The target is the flagellar biosynthesis protein FlgN from Spirochaetota, and the sequence used here may be just one domain of it.

Target sequence: MQPEKIAKKIRENLLEQKDKLEKYLTILEAENGDIKVQDPDKLTFHIGIEKDIINDLSQLKVILEPLEAMYTTSPLKKDMTLSGLKATIDKLSKDVSEKSLVNRDNLQIVLENLKSNIKTVRSRTGYTNTTYATAGSRMLDING

The site is almost entirely helical. One side runs from target Q38, in a loop, through P40, D41, L43 and I47 to E50, K51 and I54. The other runs from target R104 to R122, with nonpolar L107, L111, L114 and I118 set among polar Q108, K115 and K119.

The starting design is a 67-residue minibinder with three helices: NDEDDDDEDEEDEEEERRLKKLFAAYLKAGLLSSPGEGAAAYEKLADFLPPEEAERVLEEAEEALAQ

Co-folded model of the target and the binder:
């Protein structure tokens, strides 16, 4: 197999990775908005799209590995655009990782606040029941 | 027919449903990163649900991502 056809396949793969990563960042921006408004249905929907993008990227990387192995020994300097494209992909990948982590941290904070609100309500209800059980001659479990 | 009592009950139920769905999304986000991140996410936040319910939410999240 000749290197020119391999180089073309590598470029097409890297361009598709770039496209998927740009879409990934767009989805993470949508998820950030969903977290801020605490809309679980929209968030779940966007996470589904994120899953599809992750699967697509994983497949592109599996396909790329053998192409890169066959091409790595080639001194194709005319493909300086591959080096720039790889640098762009690396930057996009880092941006995705950072934004994904920020979104998860923000969602954790939202959940911790919501947990606190629910625990406060259950503690008030449990405190009332505990007060009755501790102070009263009435035991709900025994009466039941 | 106390409107305040009815409104509070609906808000509590809606809040609990929203929390459970957001927890499920949080688990999915961790699982998309790795199974270990999914387990860590579960360990951090599952204690607000009864254990059987929390495990069901995790199982459903895992199933959703397997499709």

No experiment backs the binding outcomes below, which, like the structures, are computed predictions. Each candidate carries mutations in the binder and is compared with the incumbent, the best design so far.

## Candidate 1

Q: What does E15->L + K44->R, in helices 1 and 2, do to the starting design?

A: The predicted effect is strongly negative. Binder E15 only grazes target L114, whereas L15 rests against target N117 and I118. R44 settles on target Q108, which K44 hardly reaches. The binder shifts, and its E8, E11 and D12 meet target T125, V121 and R122, respectively. These added contacts do not explain the setback, and both mutations are dropped.

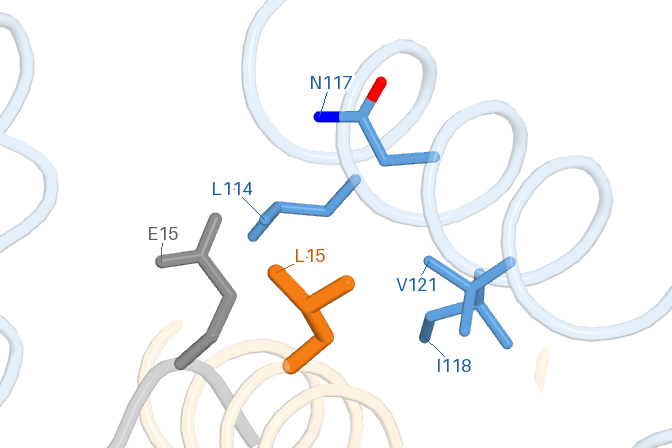
E15->L beside target L114, N117, I118 and V121, with the old side chain in gray, the new one in orange and target residues in blue. In every panel, a dashed line is a polar contact in that particular model; the text goes by what most predictions agree on, which may be fewer bonds.

## Candidate 2

Q: How does the design take L19->D + L65->V, in helices 1 and 3?

A: The pair is predicted to be highly deleterious. In the incumbent, binder L19 nestles against target L111, L114 and I118, and L65 leans on target K51. The candidate has no reliable placement on the target. Putting a charged aspartate against a nonpolar patch is a plausible cause, although V65 may contribute.

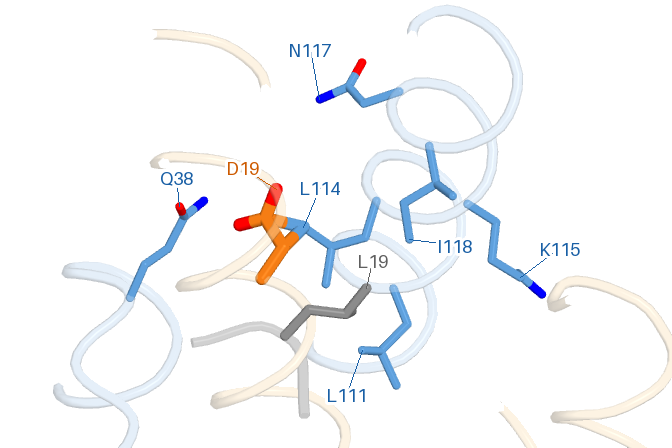
L19->D shown with target L111, L114, K115 and I118.

## Candidate 3

Q: What follows from K21->V + L65->E?

A: A large negative effect is predicted. Binder K21, in helix 1, lies over target P40 and forms a salt bridge with target D41, while L65 touches target K51. Valine cannot form that bridge. Glutamate might seem a good partner for K51, but the model finds no convincing pose in which to judge it. Either mutation could be responsible.

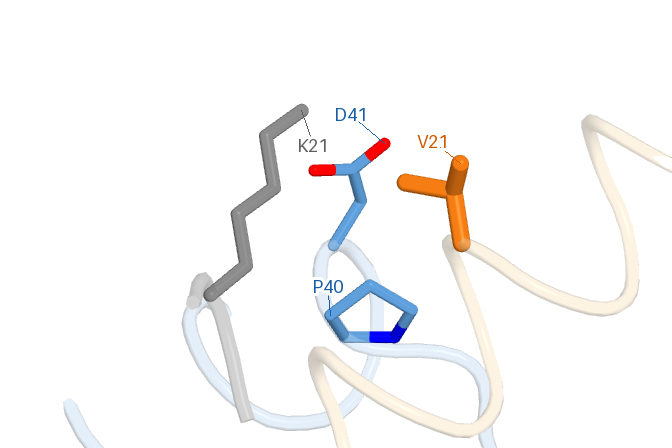
K21->V near target P40 and D41, with the candidate overlaid on the incumbent's pose.

## Candidate 4

Q: How does L22->I + Y26->L, both in helix 1, compare with the incumbent?

A: It is predicted to be severely deleterious. Binder L22 originally sits on target Q38 and P40, and Y26 covers target L107, Q108 and L111, hydrogen bonding to Q108. After the mutations, I22 faces target L114, while L26 meets target Q38, P40 and L107. Binder D12, E16 and K20 also find partners as the pose moves. Leucine has neither tyrosine's ring nor its hydroxyl, and branched isoleucine packs differently from leucine, so both may help displace the helix.

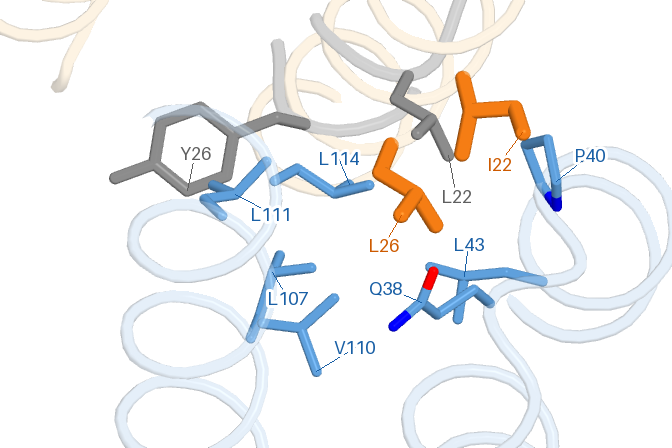
L22->I + Y26->L among target Q38, P40, L107 and L114, with the old binder overlaid on the new pose.

## Candidate 5

Q: What comes of K21->N + F48->Y, in helices 1 and 2?

A: The predicted effect is negative. N21 keeps no steady hold on the target, so the contacts of K21 with target P40 and D41 disappear. Binder F48 rests on target K115, with a backbone hydrogen bond to target R122; Y48 rests on K115 and K119 instead. In the altered pose, binder Y26 hydrogen bonds to the backbone of target Q38, and E16 and Y42 gain contacts. Losing the salt bridge would fit both this result and candidate 3, though neither tests it alone.

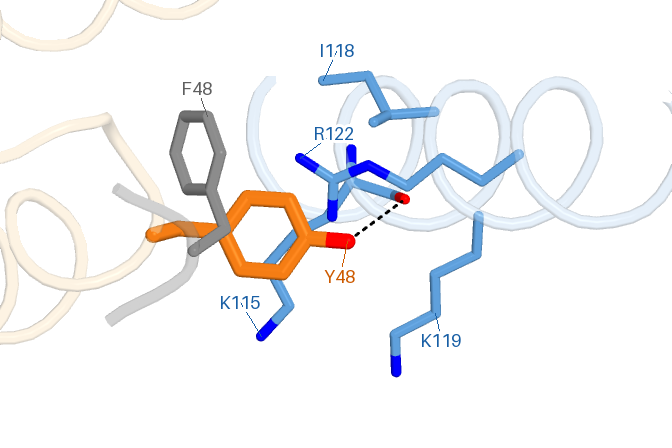
F48->Y beside target K115, I118, K119 and R122, with the old binder overlaid on the new pose.

## Candidate 6

Q: What happens with F23->H alone, in helix 1?

A: This single mutation is predicted to be strongly deleterious. Binder F23 lies against target L111, and with histidine there the complex can no longer be modelled with confidence. Histidine keeps a ring but is smaller and more polar. The position probably needs a hydrophobic side chain, whether for the target or for the binder's own fold.

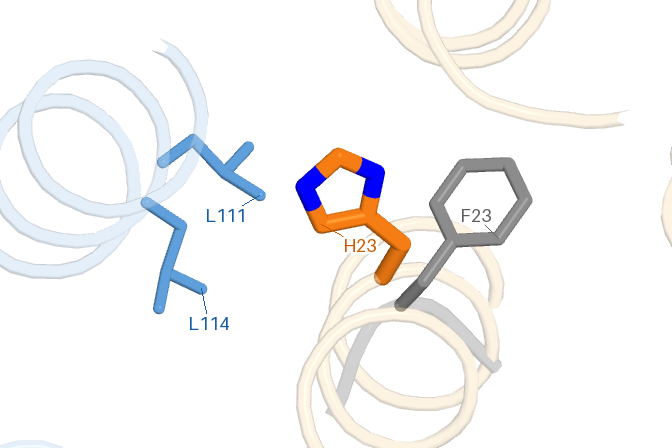
F23->H next to target L111 and L114.

## Candidate 7

Q: What is the effect of E15->W + E16->L, at neighboring positions in helix 1?

A: The prediction is heavily negative. Where binder E15 just brushes target L114, W15 spreads across target L114, N117 and I118. L16, like E16, scarcely meets target I118, and the pose changes. As in candidate 1, a hydrophobic residue at position 15 adds contact in a design that fares poorly. The contacts do not show why, and the starting design remains the incumbent.

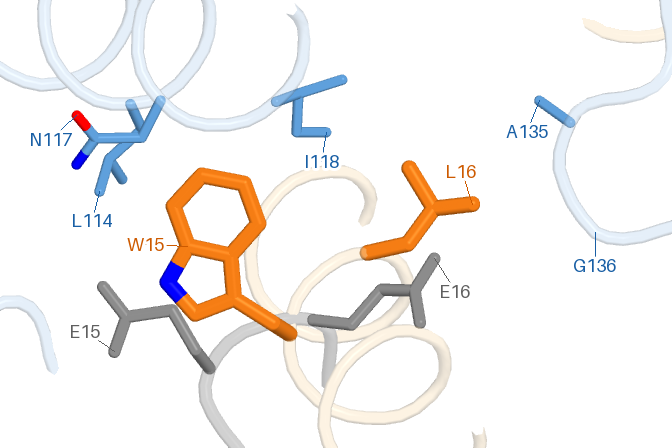
E15->W + E16->L with target L114, N117 and I118.

## Candidate 8

Q: How does L22->N fare on its own?

A: Its predicted effect is very negative. Binder L22 rests on target Q38 and P40, but the asparagine version yields no dependable pose. The side chains are similar in size, so polarity is a likely problem, along with asparagine's weaker preference for helices. Isoleucine also accompanied a poor result here, which suggests that shape may matter too.

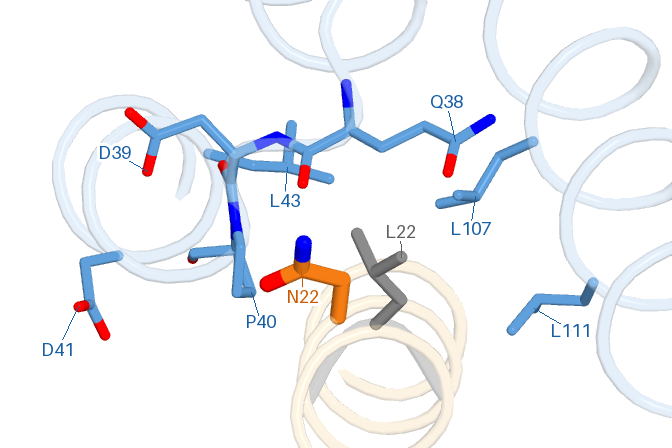
L22->N near target Q38, P40, L107 and L111, with the candidate overlaid on the incumbent's pose.

## Candidate 9

Q: Where does Y26->R + L45->P leave the design?

A: Far behind the incumbent, as the pair is predicted to be deleterious. Binder Y26 and L45 both contact target L111, and Y26 also engages target L107 and Q108. No trustworthy pose remains after the mutations. Arginine would bring a charge to the leucines and proline could distort helix 2, so the blame cannot be assigned.

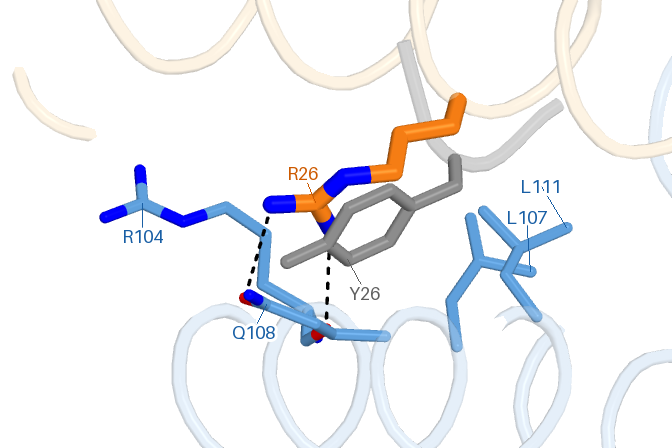
Y26->R with target R104, L107, Q108 and L111.

## Candidate 10

Q: What about A25->L + Y26->F, side by side in helix 1?

A: The predicted effect is negative by a wide margin. Binder A25 touches target L43, but the larger L25 lands on target P40. F26 leaves target Q108 and L111 for Q38, P40, L43 and V110, while keeping L107. Binder E16 reaches target R122 in the displaced pose. Like L26 earlier, F26 lacks the hydroxyl and moves toward P40, so the hydrogen bond to Q108 may help position the helix. The bulk of L25 could also be to blame.

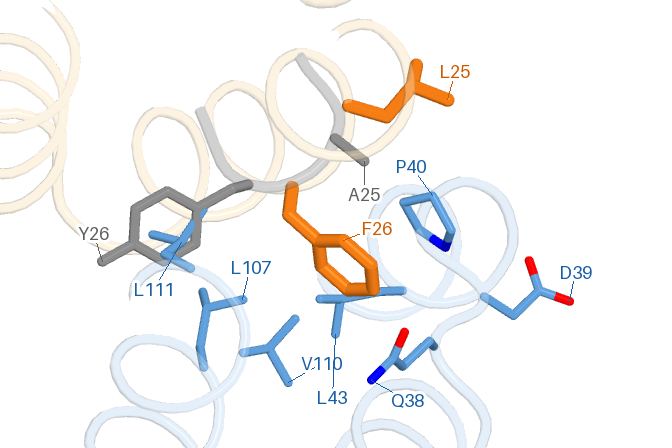
A25->L + Y26->F among target Q38, P40, L43, L107 and V110, with the old binder overlaid on the new pose.

## Candidate 11

Q: How does helix 2 respond to E37->F + K44->R?

A: The combination is predicted to be sharply deleterious. Binder E37 forms a salt bridge with target R104, while K44 makes only glancing contact with target Q108. The candidate's position on the target is uncertain. Trading a charge pair for a bulky ring is the more drastic change, but its effect is not separated from that of R44.

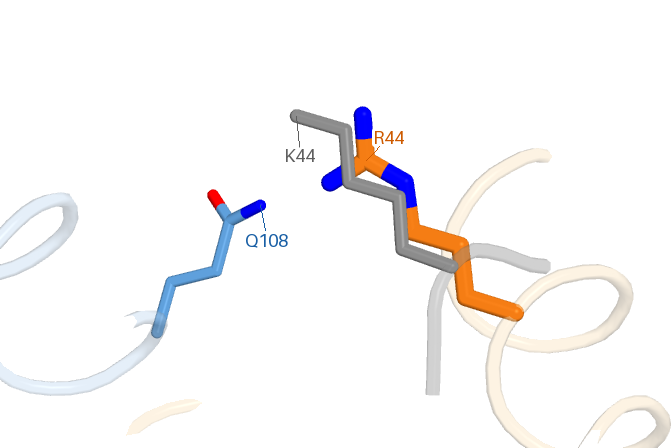
K44->R near target Q108, with the candidate overlaid on the incumbent's pose.

## Candidate 12

Q: What does L19->M + A29->P do in helix 1?

A: Its predicted effect is large and negative, and no credible pose emerges. In the incumbent, binder L19 covers target L111, L114 and I118, and A29 only skims target R104. Methionine preserves the nonpolar character of position 19, whereas proline removes a backbone hydrogen bond donor and can kink a helix. Proline is therefore the likelier culprit, though neither mutation is tested alone.

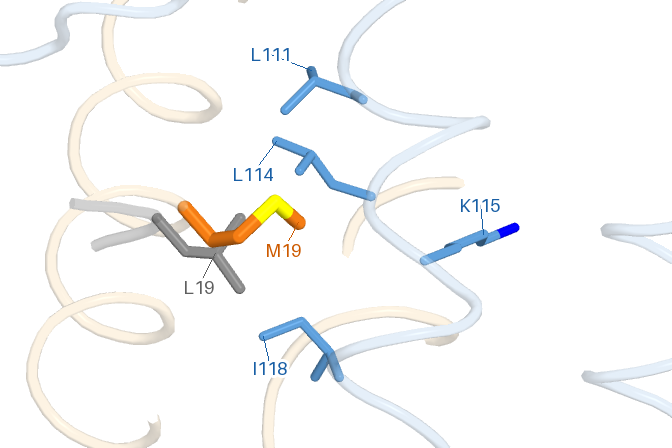
L19->M beside target L111, L114, K115 and I118.

## Candidate 13

Q: What happens with A29->L alone?

A: It is predicted to be beneficial and becomes the incumbent. Where alanine hardly reaches target R104, binder L29 presses against both R104 and target I47, and the pose adjusts. Leucine probably fills spare room between the two sides of the site, meeting the isoleucine and the hydrocarbon stretch of the arginine. Unlike proline, it also suits a helix.

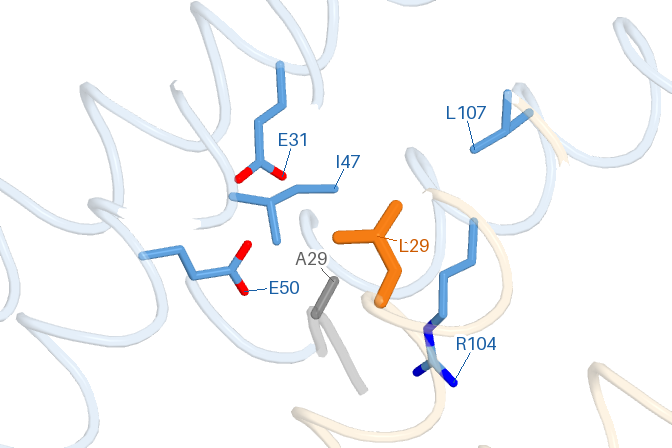
A29->L with target E31, I47, E50, R104 and L107.

## Candidate 14

Q: With L29 carried forward, what does E43->V in helix 2 do?

A: The mutation is predicted to be neutral. Neither E43 nor V43 of the binder makes lasting contact with the target. The pose nevertheless moves: binder E16 pairs with target R122, L19 meets target K115, and F23 gains contact with target L111 as L45 loses it. These changes may offset one another, and the incumbent stands.

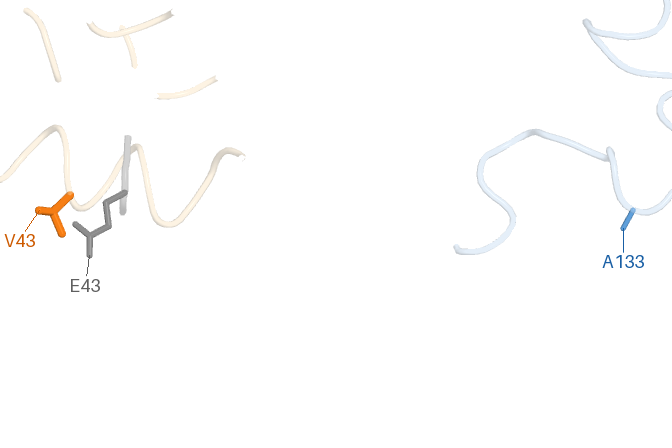
E43->V shown with target A133.

## Candidate 15

Q: And what of E43->D at the same position?

A: The predicted effect is about nil. Aspartate keeps the charge on a shorter side chain and, like glutamate, has no steady partner on the target. Together with the valine result, this suggests a tolerant position outside the interface. E43 is retained.

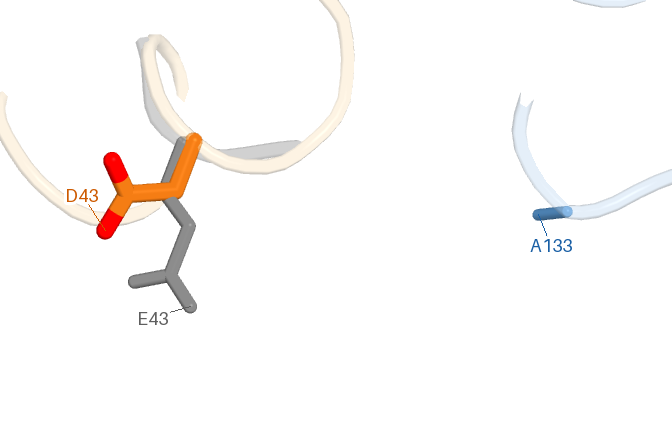
E43->D shown with target A133.

## Candidate 16

Q: How does L19->F + K44->R fare in the design carrying L29?

A: The predicted effect is positive, and both mutations are kept. Binder L19 contacts target L114 and I118 in the incumbent, whereas F19 lies on target L111 and K115. R44 lightly brushes target Q108, as K44 did, and also E112. Binder E16 gains a salt bridge with target R122, while E37 loses its bridge to target R104. The broad ring may suit the surface formed by the leucine and the lysine's hydrocarbon chain, but neither mutation can take sole credit. R44 also appears in candidates 1 and 11, so its own value is unresolved.

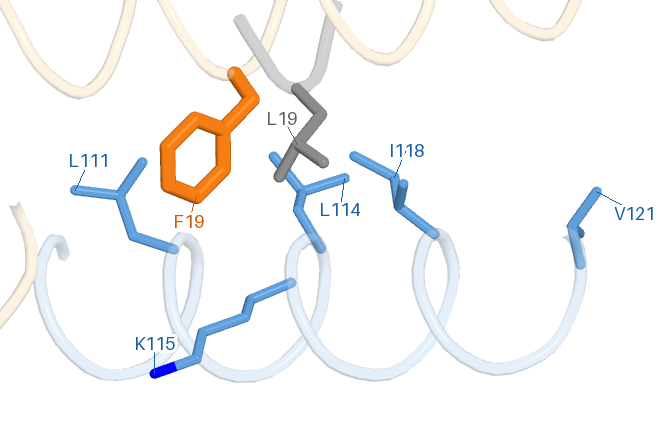
L19->F beside target L111, L114, K115, I118 and V121.

The best design overall is candidate 16, carrying L19->F + A29->L + K44->R. It is predicted to be far better than the start, and its interface is modelled with confidence.

Final sequence: NDEDDDDEDEEDEEEERRFKKLFAAYLKLGLLSSPGEGAAAYERLADFLPPEEAERVLEEAEEALAQ

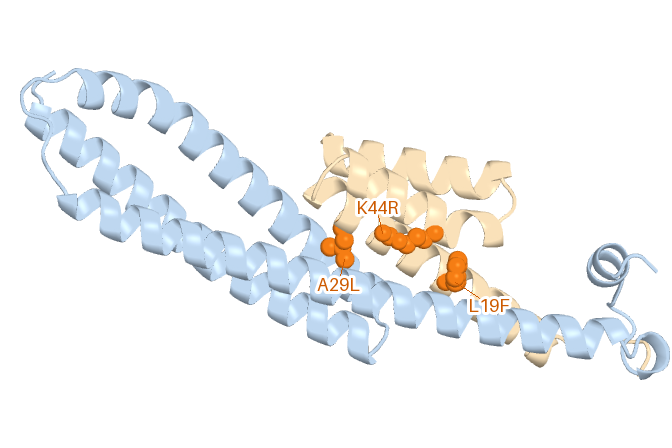
The whole final complex, with the target in pale blue, the binder in pale orange and the side chains that differ from the start as orange spheres.

For this target, the predictions favor a binder whose helix 1 presents a hydrophobic face: phenylalanine at 19 against target L111 and K115, leucine at 22 against P40, L107 and L111, and leucine at 29 against I47 and R104. The gain from L29 is the only one isolated. The predictions also favor keeping small A25 by target L43, Y26 with its hydrogen bond to target Q108, and F23, even though it makes no notable target contact in the final model.

Around that face, the modelled interface uses polar partners: binder E16 with target R122, R18 with Q38, and K21 with D41. Nonpolar binder L45 and F48 cover the target from L111 to K119, while L32 and L65 gather around target K51. Binder position 43 appears tolerant.

The predictions argue against polar replacements at binder positions 22 and 23. Less firmly, since these mutations came in pairs, they disfavor charge at 19 or 26, proline within helices, hydrophobic residues at 15, and giving up K21 or the hydroxyl of Y26. Extra contact alone is a poor guide, because several candidates gain it while their predicted binding worsens.